Client: The target is UPF0122 protein HG454_002255 from a Clostridiales bacterium, and the binder is a nanobody. Residues are numbered sequentially along each chain.
Target sequence: MEEKIIYYGTLLELYGELLTDKQYSAIDKYYNMDLSLSEIAQEDKITRQAVRDNIKKAEEKLEFFESKLKLYKNFKKEDNIVSKLERNIINLTAKITTLSIDKYEKEKLDNTLKEIIKNVDSLKKI
Starting binder sequence: EVQLVESGGGVVQPGGSLRLSCVASRILYGYSSMAWYRQTPGNQRDWLATIYRRRGPSYADSVKGRFTVSRDNAKNTVYLQMNSLRPEDTALYYCRDQLGGYWGQGTLVTVSS

Folding the sequences together gives this model.
Amino acid sequence: MEEKIIYYGTLLELYGELLTDKQYSAIDKYYNMDLSLSEIAQEDKITRQAVRDNIKKAEEKLEFFESKLKLYKNFKKEDNIVSKLERNIINLTAKITTLSIDKYEKEKLDNTLKEIIKNVDSLKKI
Amino acid sequence: EVQLVESGGGVVQPGGSLRLSCVASRILYGYSSMAWYRQTPGNQRDWLATIYRRRGPSYADSVKGRFTVSRDNAKNTVYLQMNSLRPEDTALYYCRDQLGGYWGQGTLVTVSS
């Protein structure tokens, strides 16, 4: 259940602008706000079955978009790559700290490392 | 792997205010929707508020009018401004990144006289 919650929450974040507001709201309430079908039905003044149908339609649309666009698959791959880059940066920083080099060369390396960190951070905004 | 770090919790008297912060450090999400939850011992986690990418924020009825969520994308930070605090607001407060589905460790808020 938690894997399903995370999965559809992420799909909603990736593709939610392509859903109707009704579909977006229903799936957001169910998976992100932890509302039960009955609570959503009361809030939206529709039947519990209508809520279930709206969620199912939203899930099917999200799965269809993912089957064609694969943004979830690519997001997971990119997230893993960025994590590895961050680990490599930590390791490189540690090695530079232990190098026996003059002050100016160390400053140049530190400045280059800061730019690499900044560039990796900018990938988090895409 | 993502870290979300909540801060700003503490002890406050009823009627007081606190501002919580949530800083994200390791995810591709500069514009992800972010949400706040709270949990009391022995109870399920309650959703409080969501700040969306392109929609106005949403609030649970229990906090509407008292809590305000905001964000600073340049600092990768989301805030929860909590006003008119009550003893029942005592809880561990979490933020959640909806794009990655990650949780922070939480920050404790205690409202007592």

Consultant: Everything said here about binding, structures and outcomes alike, comes from computed models and not from laboratory measurement.

Client: The first step combines Y29F and G100N in the binder. What do those positions do beforehand?

Consultant: Y29, in CDR1, has no lasting contact with the target. G100, in CDR3, only grazes the target's I6, T10 and F75. The pair is predicted to be strongly deleterious, and the model no longer settles on one way of docking. The starting design therefore stays the best design so far. These sparse contacts don't explain so large a drop, and the two replacements can't be separated.

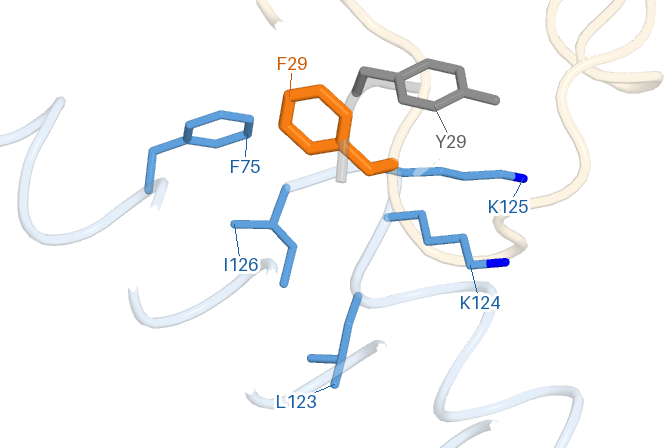
Y29F in the binder, with the old side chain in gray, the new one in orange, and target residues F75, L123, K124, K125 and I126 in blue. Dashes in these pictures mark polar contacts in a single prediction; the text goes by what most predictions agree on, which may be fewer bonds.

Client: Next is G30I with S33A, both in CDR1. What is at stake there?

Consultant: G30 has no steady partner, but S33 hydrogen-bonds to the target's E13 through both its backbone and its side chain. This variant comes out far behind in the prediction, again without a dependable docked arrangement, so it is not kept. Alanine has no hydroxyl and can't make the side-chain bond to E13, which may contribute, though G30I could be equally to blame.

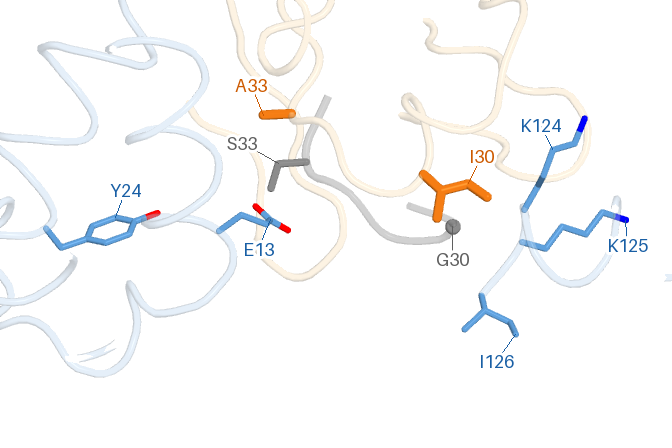
G30I and S33A in the binder, near target residues E13, Y24, K124, K125 and I126.

Client: What about R54L alone, in CDR2?

Consultant: R54 lies against the target's E17 and forms a salt bridge with it. The replacement is predicted to be beneficial, and R54L becomes the best design so far. L54 still packs on E17, while the neighboring R55, already paired with D21, now forms a salt bridge with E17 too. The likely reason is that R55 can answer E17's charge, leaving position 54 free to be nonpolar.

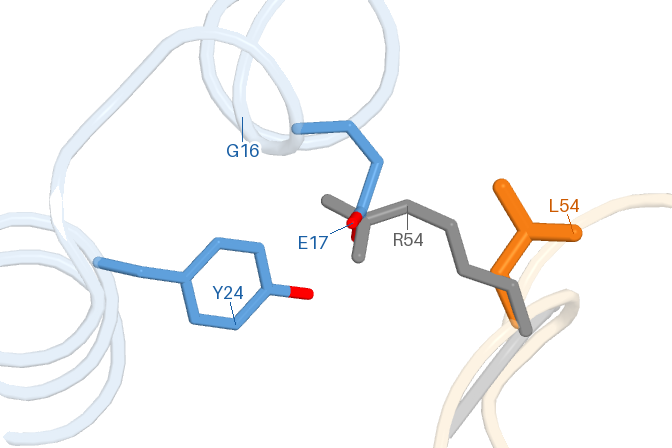
R54L in the binder, beside target residues G16, E17 and Y24.

Client: On that design, consider Y52R, also in CDR2.

Consultant: Y52 packs on the target's D28 and hydrogen-bonds to it. With arginine there, the design is predicted to bind worse, and Y52 is retained. R52 does form a salt bridge with D28, so an opposite charge alone seems not to replace what tyrosine offers, an aromatic ring and a hydroxyl together.

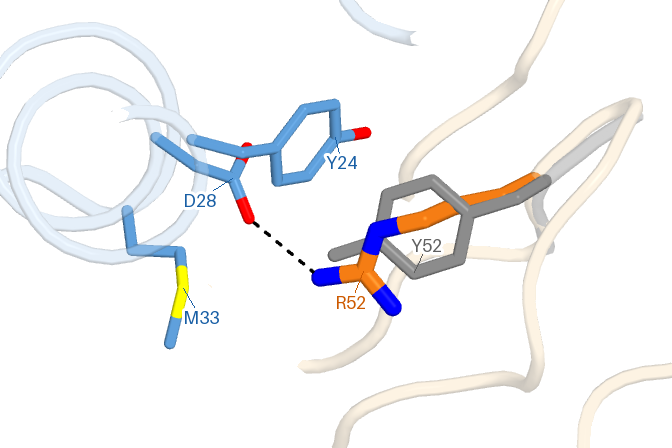
Y52R in the binder, facing target residues Y24, D28 and M33.

Client: The next step makes three CDR3 replacements: R96L, Q98L and G100Y. What do the old residues touch?

Consultant: Very little. R96 brushes I5, I6 and N32; Q98 brushes G9, T10, E13 and N32; G100 brushes I6, T10, F75 and K76. The trio comes out behind in the prediction and is dropped, even though each new side chain finds a partner: L96 packs on I6, L98 on N32 and Y100 on F75. R26 also gains packing on K124. Meanwhile Y29 loses its packing on F75 and its hydrogen bond to D79. Perhaps the added bulk displaces Y29, but no single replacement can be blamed.

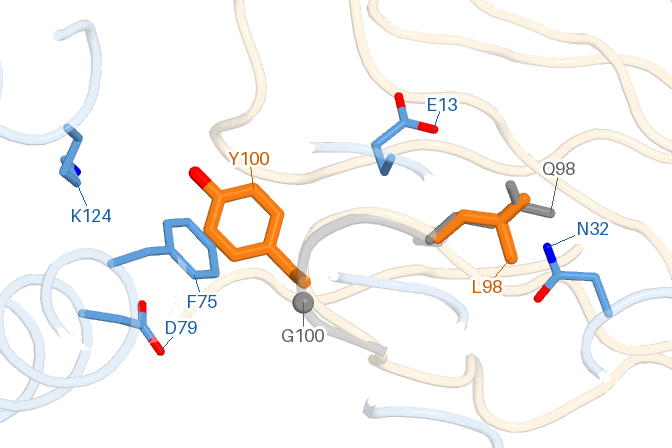
Q98L and G100Y in the binder, with target residues E13, N32, F75, D79 and K124.

Client: And Y52V together with L99A?

Consultant: Y52 has the D28 contacts already described. L99, in CDR3, packs on the target's E13, L14 and F75, and its backbone hydrogen-bonds to T10. Together the replacements are predicted to be severely deleterious, with no reliable binding arrangement, so neither is carried forward. Both new side chains are smaller and valine also lacks a hydroxyl, so lost contact is a reasonable suspicion. The shares of the two can't be told apart.

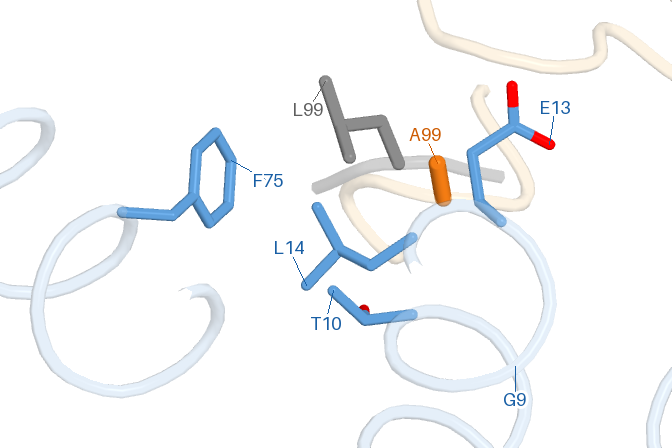
L99A in the binder, placed in the earlier design's pose, near target residues G9, T10, E13, L14 and F75.

Client: Now I27D, S58N and R96S, one in each CDR.

Consultant: I27 packs on the target's K125, S58 lightly touches M33, and R96 has only its loose contacts with I5, I6 and N32. The combination is predicted to bind much worse, its placement on the target becomes uncertain, and the best design so far is unchanged. The contacts don't account for this: an aspartate near K125 might even be expected to help.

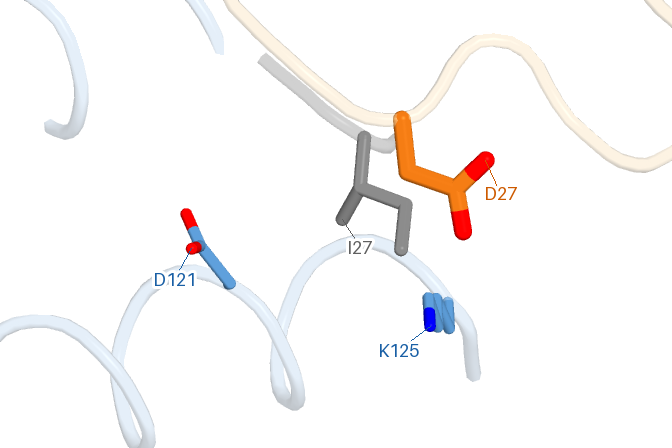
I27D in the binder, placed in the earlier design's pose, with target residues D121 and K125.

Client: What happens with R26W, M34R and Q98L?

Consultant: R26, in CDR1, forms salt bridges with the target's D79 and E86 and packs on V82 and E86. M34 has no steady contact, and Q98 still only skims the surface. This set comes out ahead in the prediction, and all three replacements are carried forward. W26 packs on V82 and K124, L98 packs on N32, and R34 touches nothing steadily. E1 gains a backbone hydrogen bond to D79, while the one to T10 passes from L99 to G100. Broader nonpolar contact from W26 may outweigh the lost charge pairs, but the gain belongs to the set.

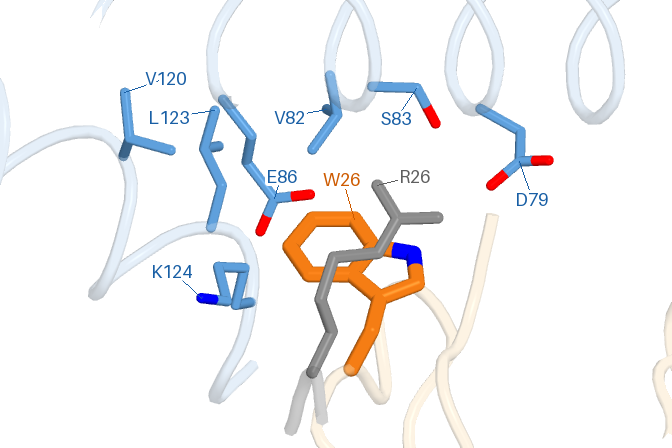
R26W in the binder, among target residues D79, V82, S83, E86, V120, L123 and K124.

Client: On the updated design, take R55L by itself.

Consultant: R55, in CDR2, bridges two acids on the target, E17 and D21, and packs on Y24. Its replacement is predicted to be highly deleterious, so R55 stays. L55 keeps no steady contact at all. An uncharged leucine cannot pair with either acid, which is the probable cause.

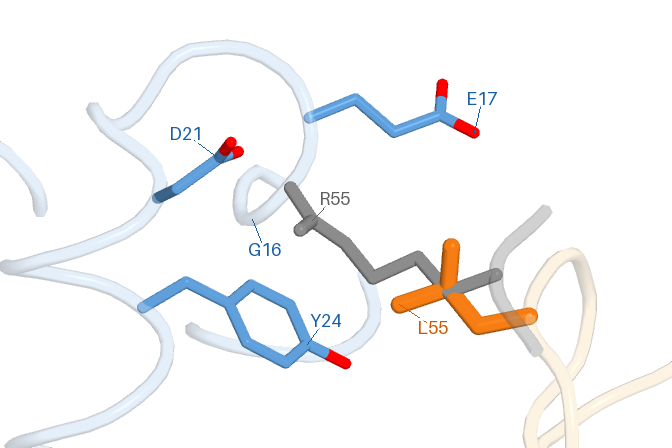
R55L in the binder, beside target residues G16, E17, D21 and Y24.

Client: Then Y52W, L99G and G101F in one step?

Consultant: Y52 now packs on Y24 as well as D28, and keeps its hydrogen bond to D28. L99 packs on E13, L14 and F75, while G101 just reaches I6 and T10. The prediction puts this variant far behind, with no trustworthy pose, and it is set aside. Glycine removes L99's whole side chain, a plausible source of harm, but the other two replacements may matter as much.

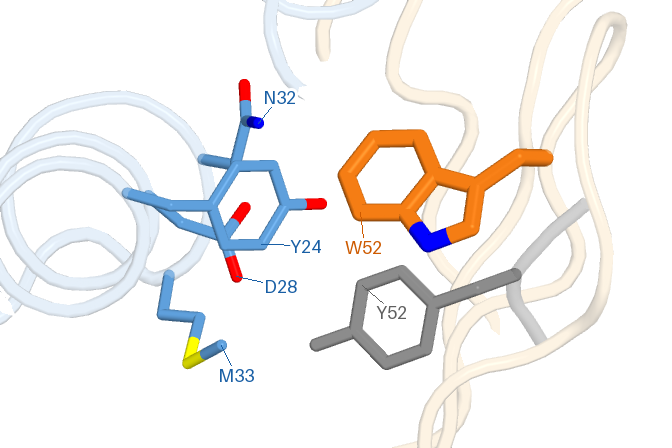
Y52W in the binder, facing target residues Y24, D28, N32 and M33.

Client: Next come G30P in CDR1 and L54F in CDR2.

Consultant: G30 barely meets the target's I126, and L54 packs on E17. The pair is predicted to bind better and becomes the best design so far. P30 packs on K124, and F54 keeps the packing on E17. Elsewhere, L28 gains a backbone-to-backbone hydrogen bond with K125, Y31 packs on I126, and Y102 packs on D79. Both new side chains are larger and nonpolar, which may help, though their separate effects are unknown.

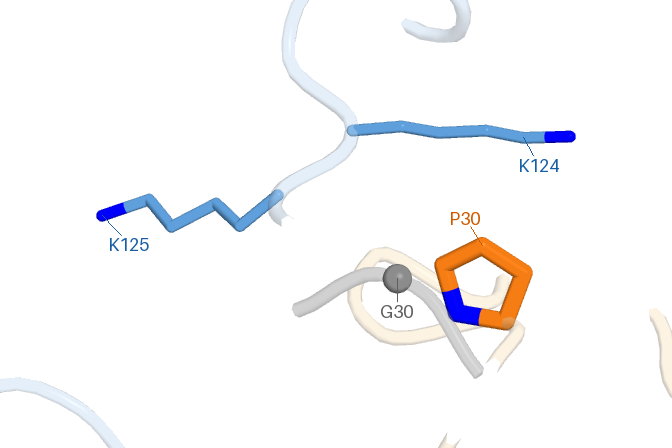
G30P in the binder, near target residues K124 and K125.

Client: With those in place, what of W26R and R53P?

Consultant: W26 now packs on V82, E86 and I89 and hydrogen-bonds to E86. R53, in CDR2, uses its side chain to hydrogen-bond to the backbone of I126. The double replacement comes out behind in the prediction, so W26 and R53 remain. R26 packs on K124, a residue of like charge, and P53 holds nothing. L98 gains packing on E13, but L28 loses its packing on E78 and V82 and its bond with K125. Losing the broad aromatic surface at 26 may hurt, with R53P an equally possible cause.

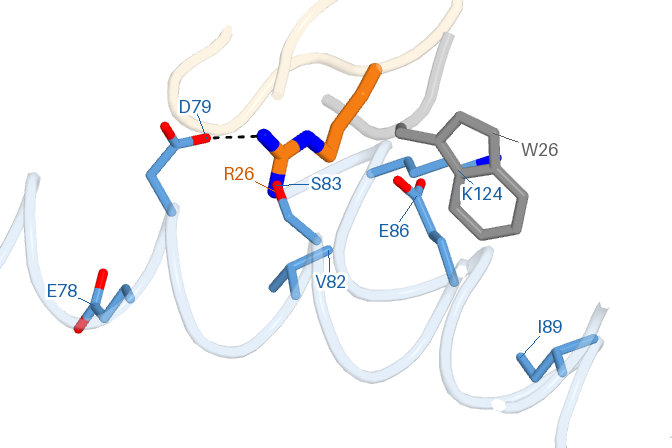
W26R in the binder, among target residues E78, D79, V82, S83, E86, I89 and K124.

Client: And W26N, L28I and L99A together?

Consultant: Besides W26's contacts, this step touches L28, which packs on E78, V82 and L123 and shares a backbone hydrogen bond with K125, and L99, which packs on E13, L14 and F75. It is predicted to be strongly deleterious and is rejected. N26 packs on and hydrogen-bonds to K124, I28 packs on D79, and A99 keeps only E13. Y29 gains L14 and L98 gains E13, but Y29 loses its hydrogen bond to E78, P30 its packing on K124, and Y31 its packing on I126. Reduced nonpolar contact is the likely theme, without a single culprit.

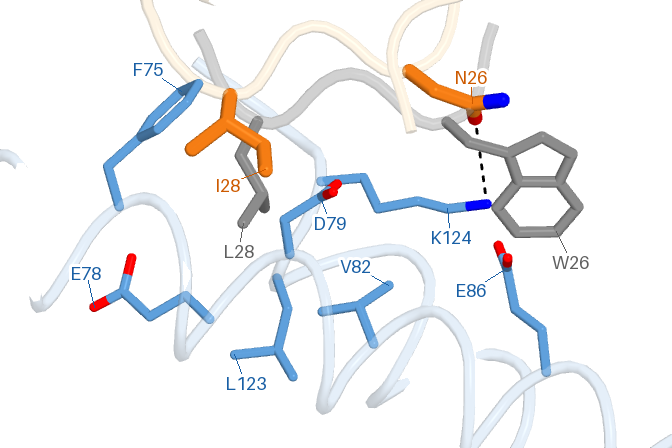
W26N and L28I in the binder, with target residues F75, E78, D79, V82, E86, L123 and K124.

Client: How about L28I, P30Q and Y102I?

Consultant: L28 and P30 have the contacts just described, and Y102, in CDR3, packs on and hydrogen-bonds to D79. The trio is predicted to bind worse and is not adopted. I28 shifts to F75, Q30 merely grazes I126, and I102 loses the target. W26 gains K124 but gives up I89 and its hydrogen bond to E86. E1 loses its backbone bond to S83 and sits near E86, a like charge. Isoleucine cannot supply Y102's hydroxyl, one possible reason among several.

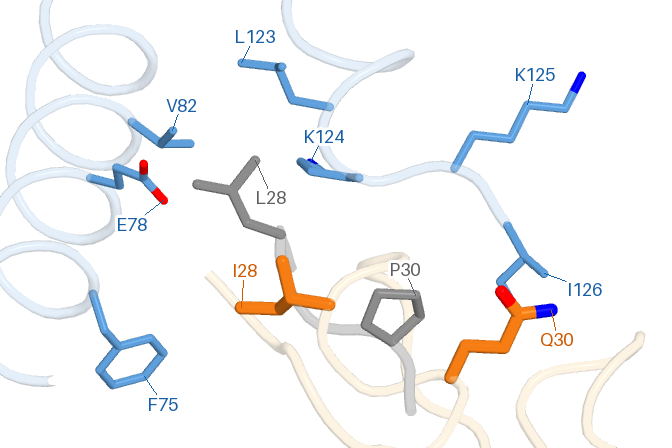
L28I and P30Q in the binder, near target residues F75, E78, V82, L123, K124, K125 and I126.

Client: Consider S32L with R55N.

Consultant: S32, in CDR1, lightly touches E13, while R55 holds its salt bridges to E17 and D21 and packs on Y24. The result is predicted to be heavily deleterious, with no settled pose, and the best design so far stands. Asparagine is polar but uncharged, so losing the pairing with two acids is the likelier explanation, though S32L is not excluded.

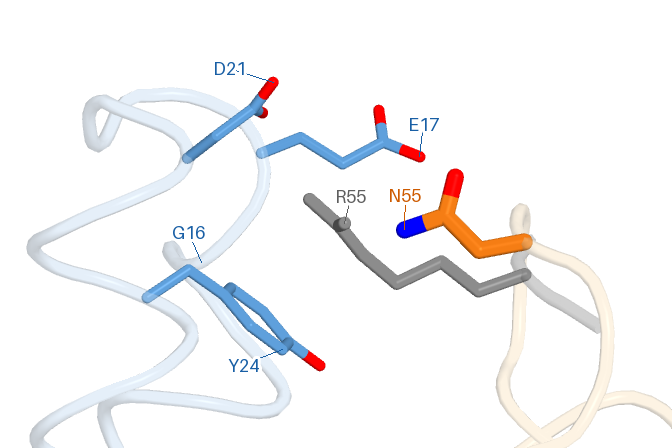
R55N in the binder, beside target residues G16, E17, D21 and Y24.

Client: And S32R alone?

Consultant: From that same light touch on E13, the replacement comes out behind in the prediction, and S32 is kept. R32 forms a salt bridge with D79, V2 packs on D79, and W26 adds a backbone hydrogen bond to E86. Against that, L28 loses its backbone bond with K125, Y29 its packing on F75, and Y31 its packing on I126. The new charge pair probably doesn't repay those losses.

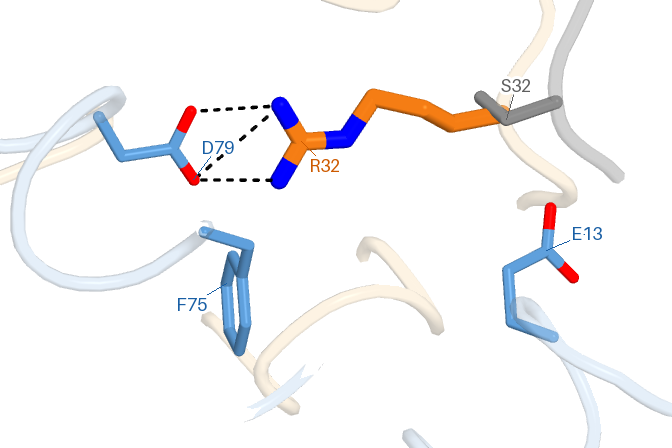
S32R in the binder, with target residues E13, F75 and D79.

Client: Which design is the overall best, then?

Consultant: The one carrying R26W, G30P, M34R, R54F and Q98L relative to the start. It is predicted to bind far better than the starting design.
Final binder sequence: EVQLVESGGGVVQPGGSLRLSCVASWILYPYSSRAWYRQTPGNQRDWLATIYRFRGPSYADSVKGRFTVSRDNAKNTVYLQMNSLRPEDTALYYCRDLLGGYWGQGTLVTVSS

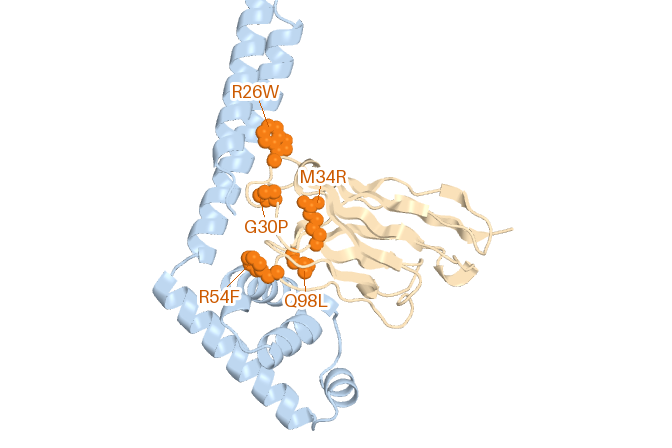
The whole final complex, with the target in pale blue, the binder in pale orange, and the side chains that differ from the start as orange spheres.

Client: What does this target want from a binder?

Consultant: The predictions favor an arginine at 55 above all, facing E17 and D21: leucine alone there is strongly unfavorable, and asparagine fails in company. With R55 in place, position 54 can be nonpolar, as leucine or phenylalanine against E17. Position 52 favors tyrosine, for its ring and hydroxyl near Y24 and D28; arginine alone is worse, and valine and tryptophan fail only in combinations.

In CDR1, a large aromatic at 26 suits V82, E86 and I89, and leucine at 28 suits E78, V82 and L123, while proline at 30 reaches K124. In CDR3, a full-sized leucine at 99 fills the space by E13, L14 and F75, and Y102 meets D79. The evidence for these positions comes from combined replacements, so it is suggestive only. S33, bonded to E13, is also worth keeping, with the same caution.

What to avoid is trimming L99, removing R55's charge, or adding a charge for one new salt bridge at the expense of established contacts, as Y52R and S32R do. Side chains added at G100 also fare poorly, though never tested alone.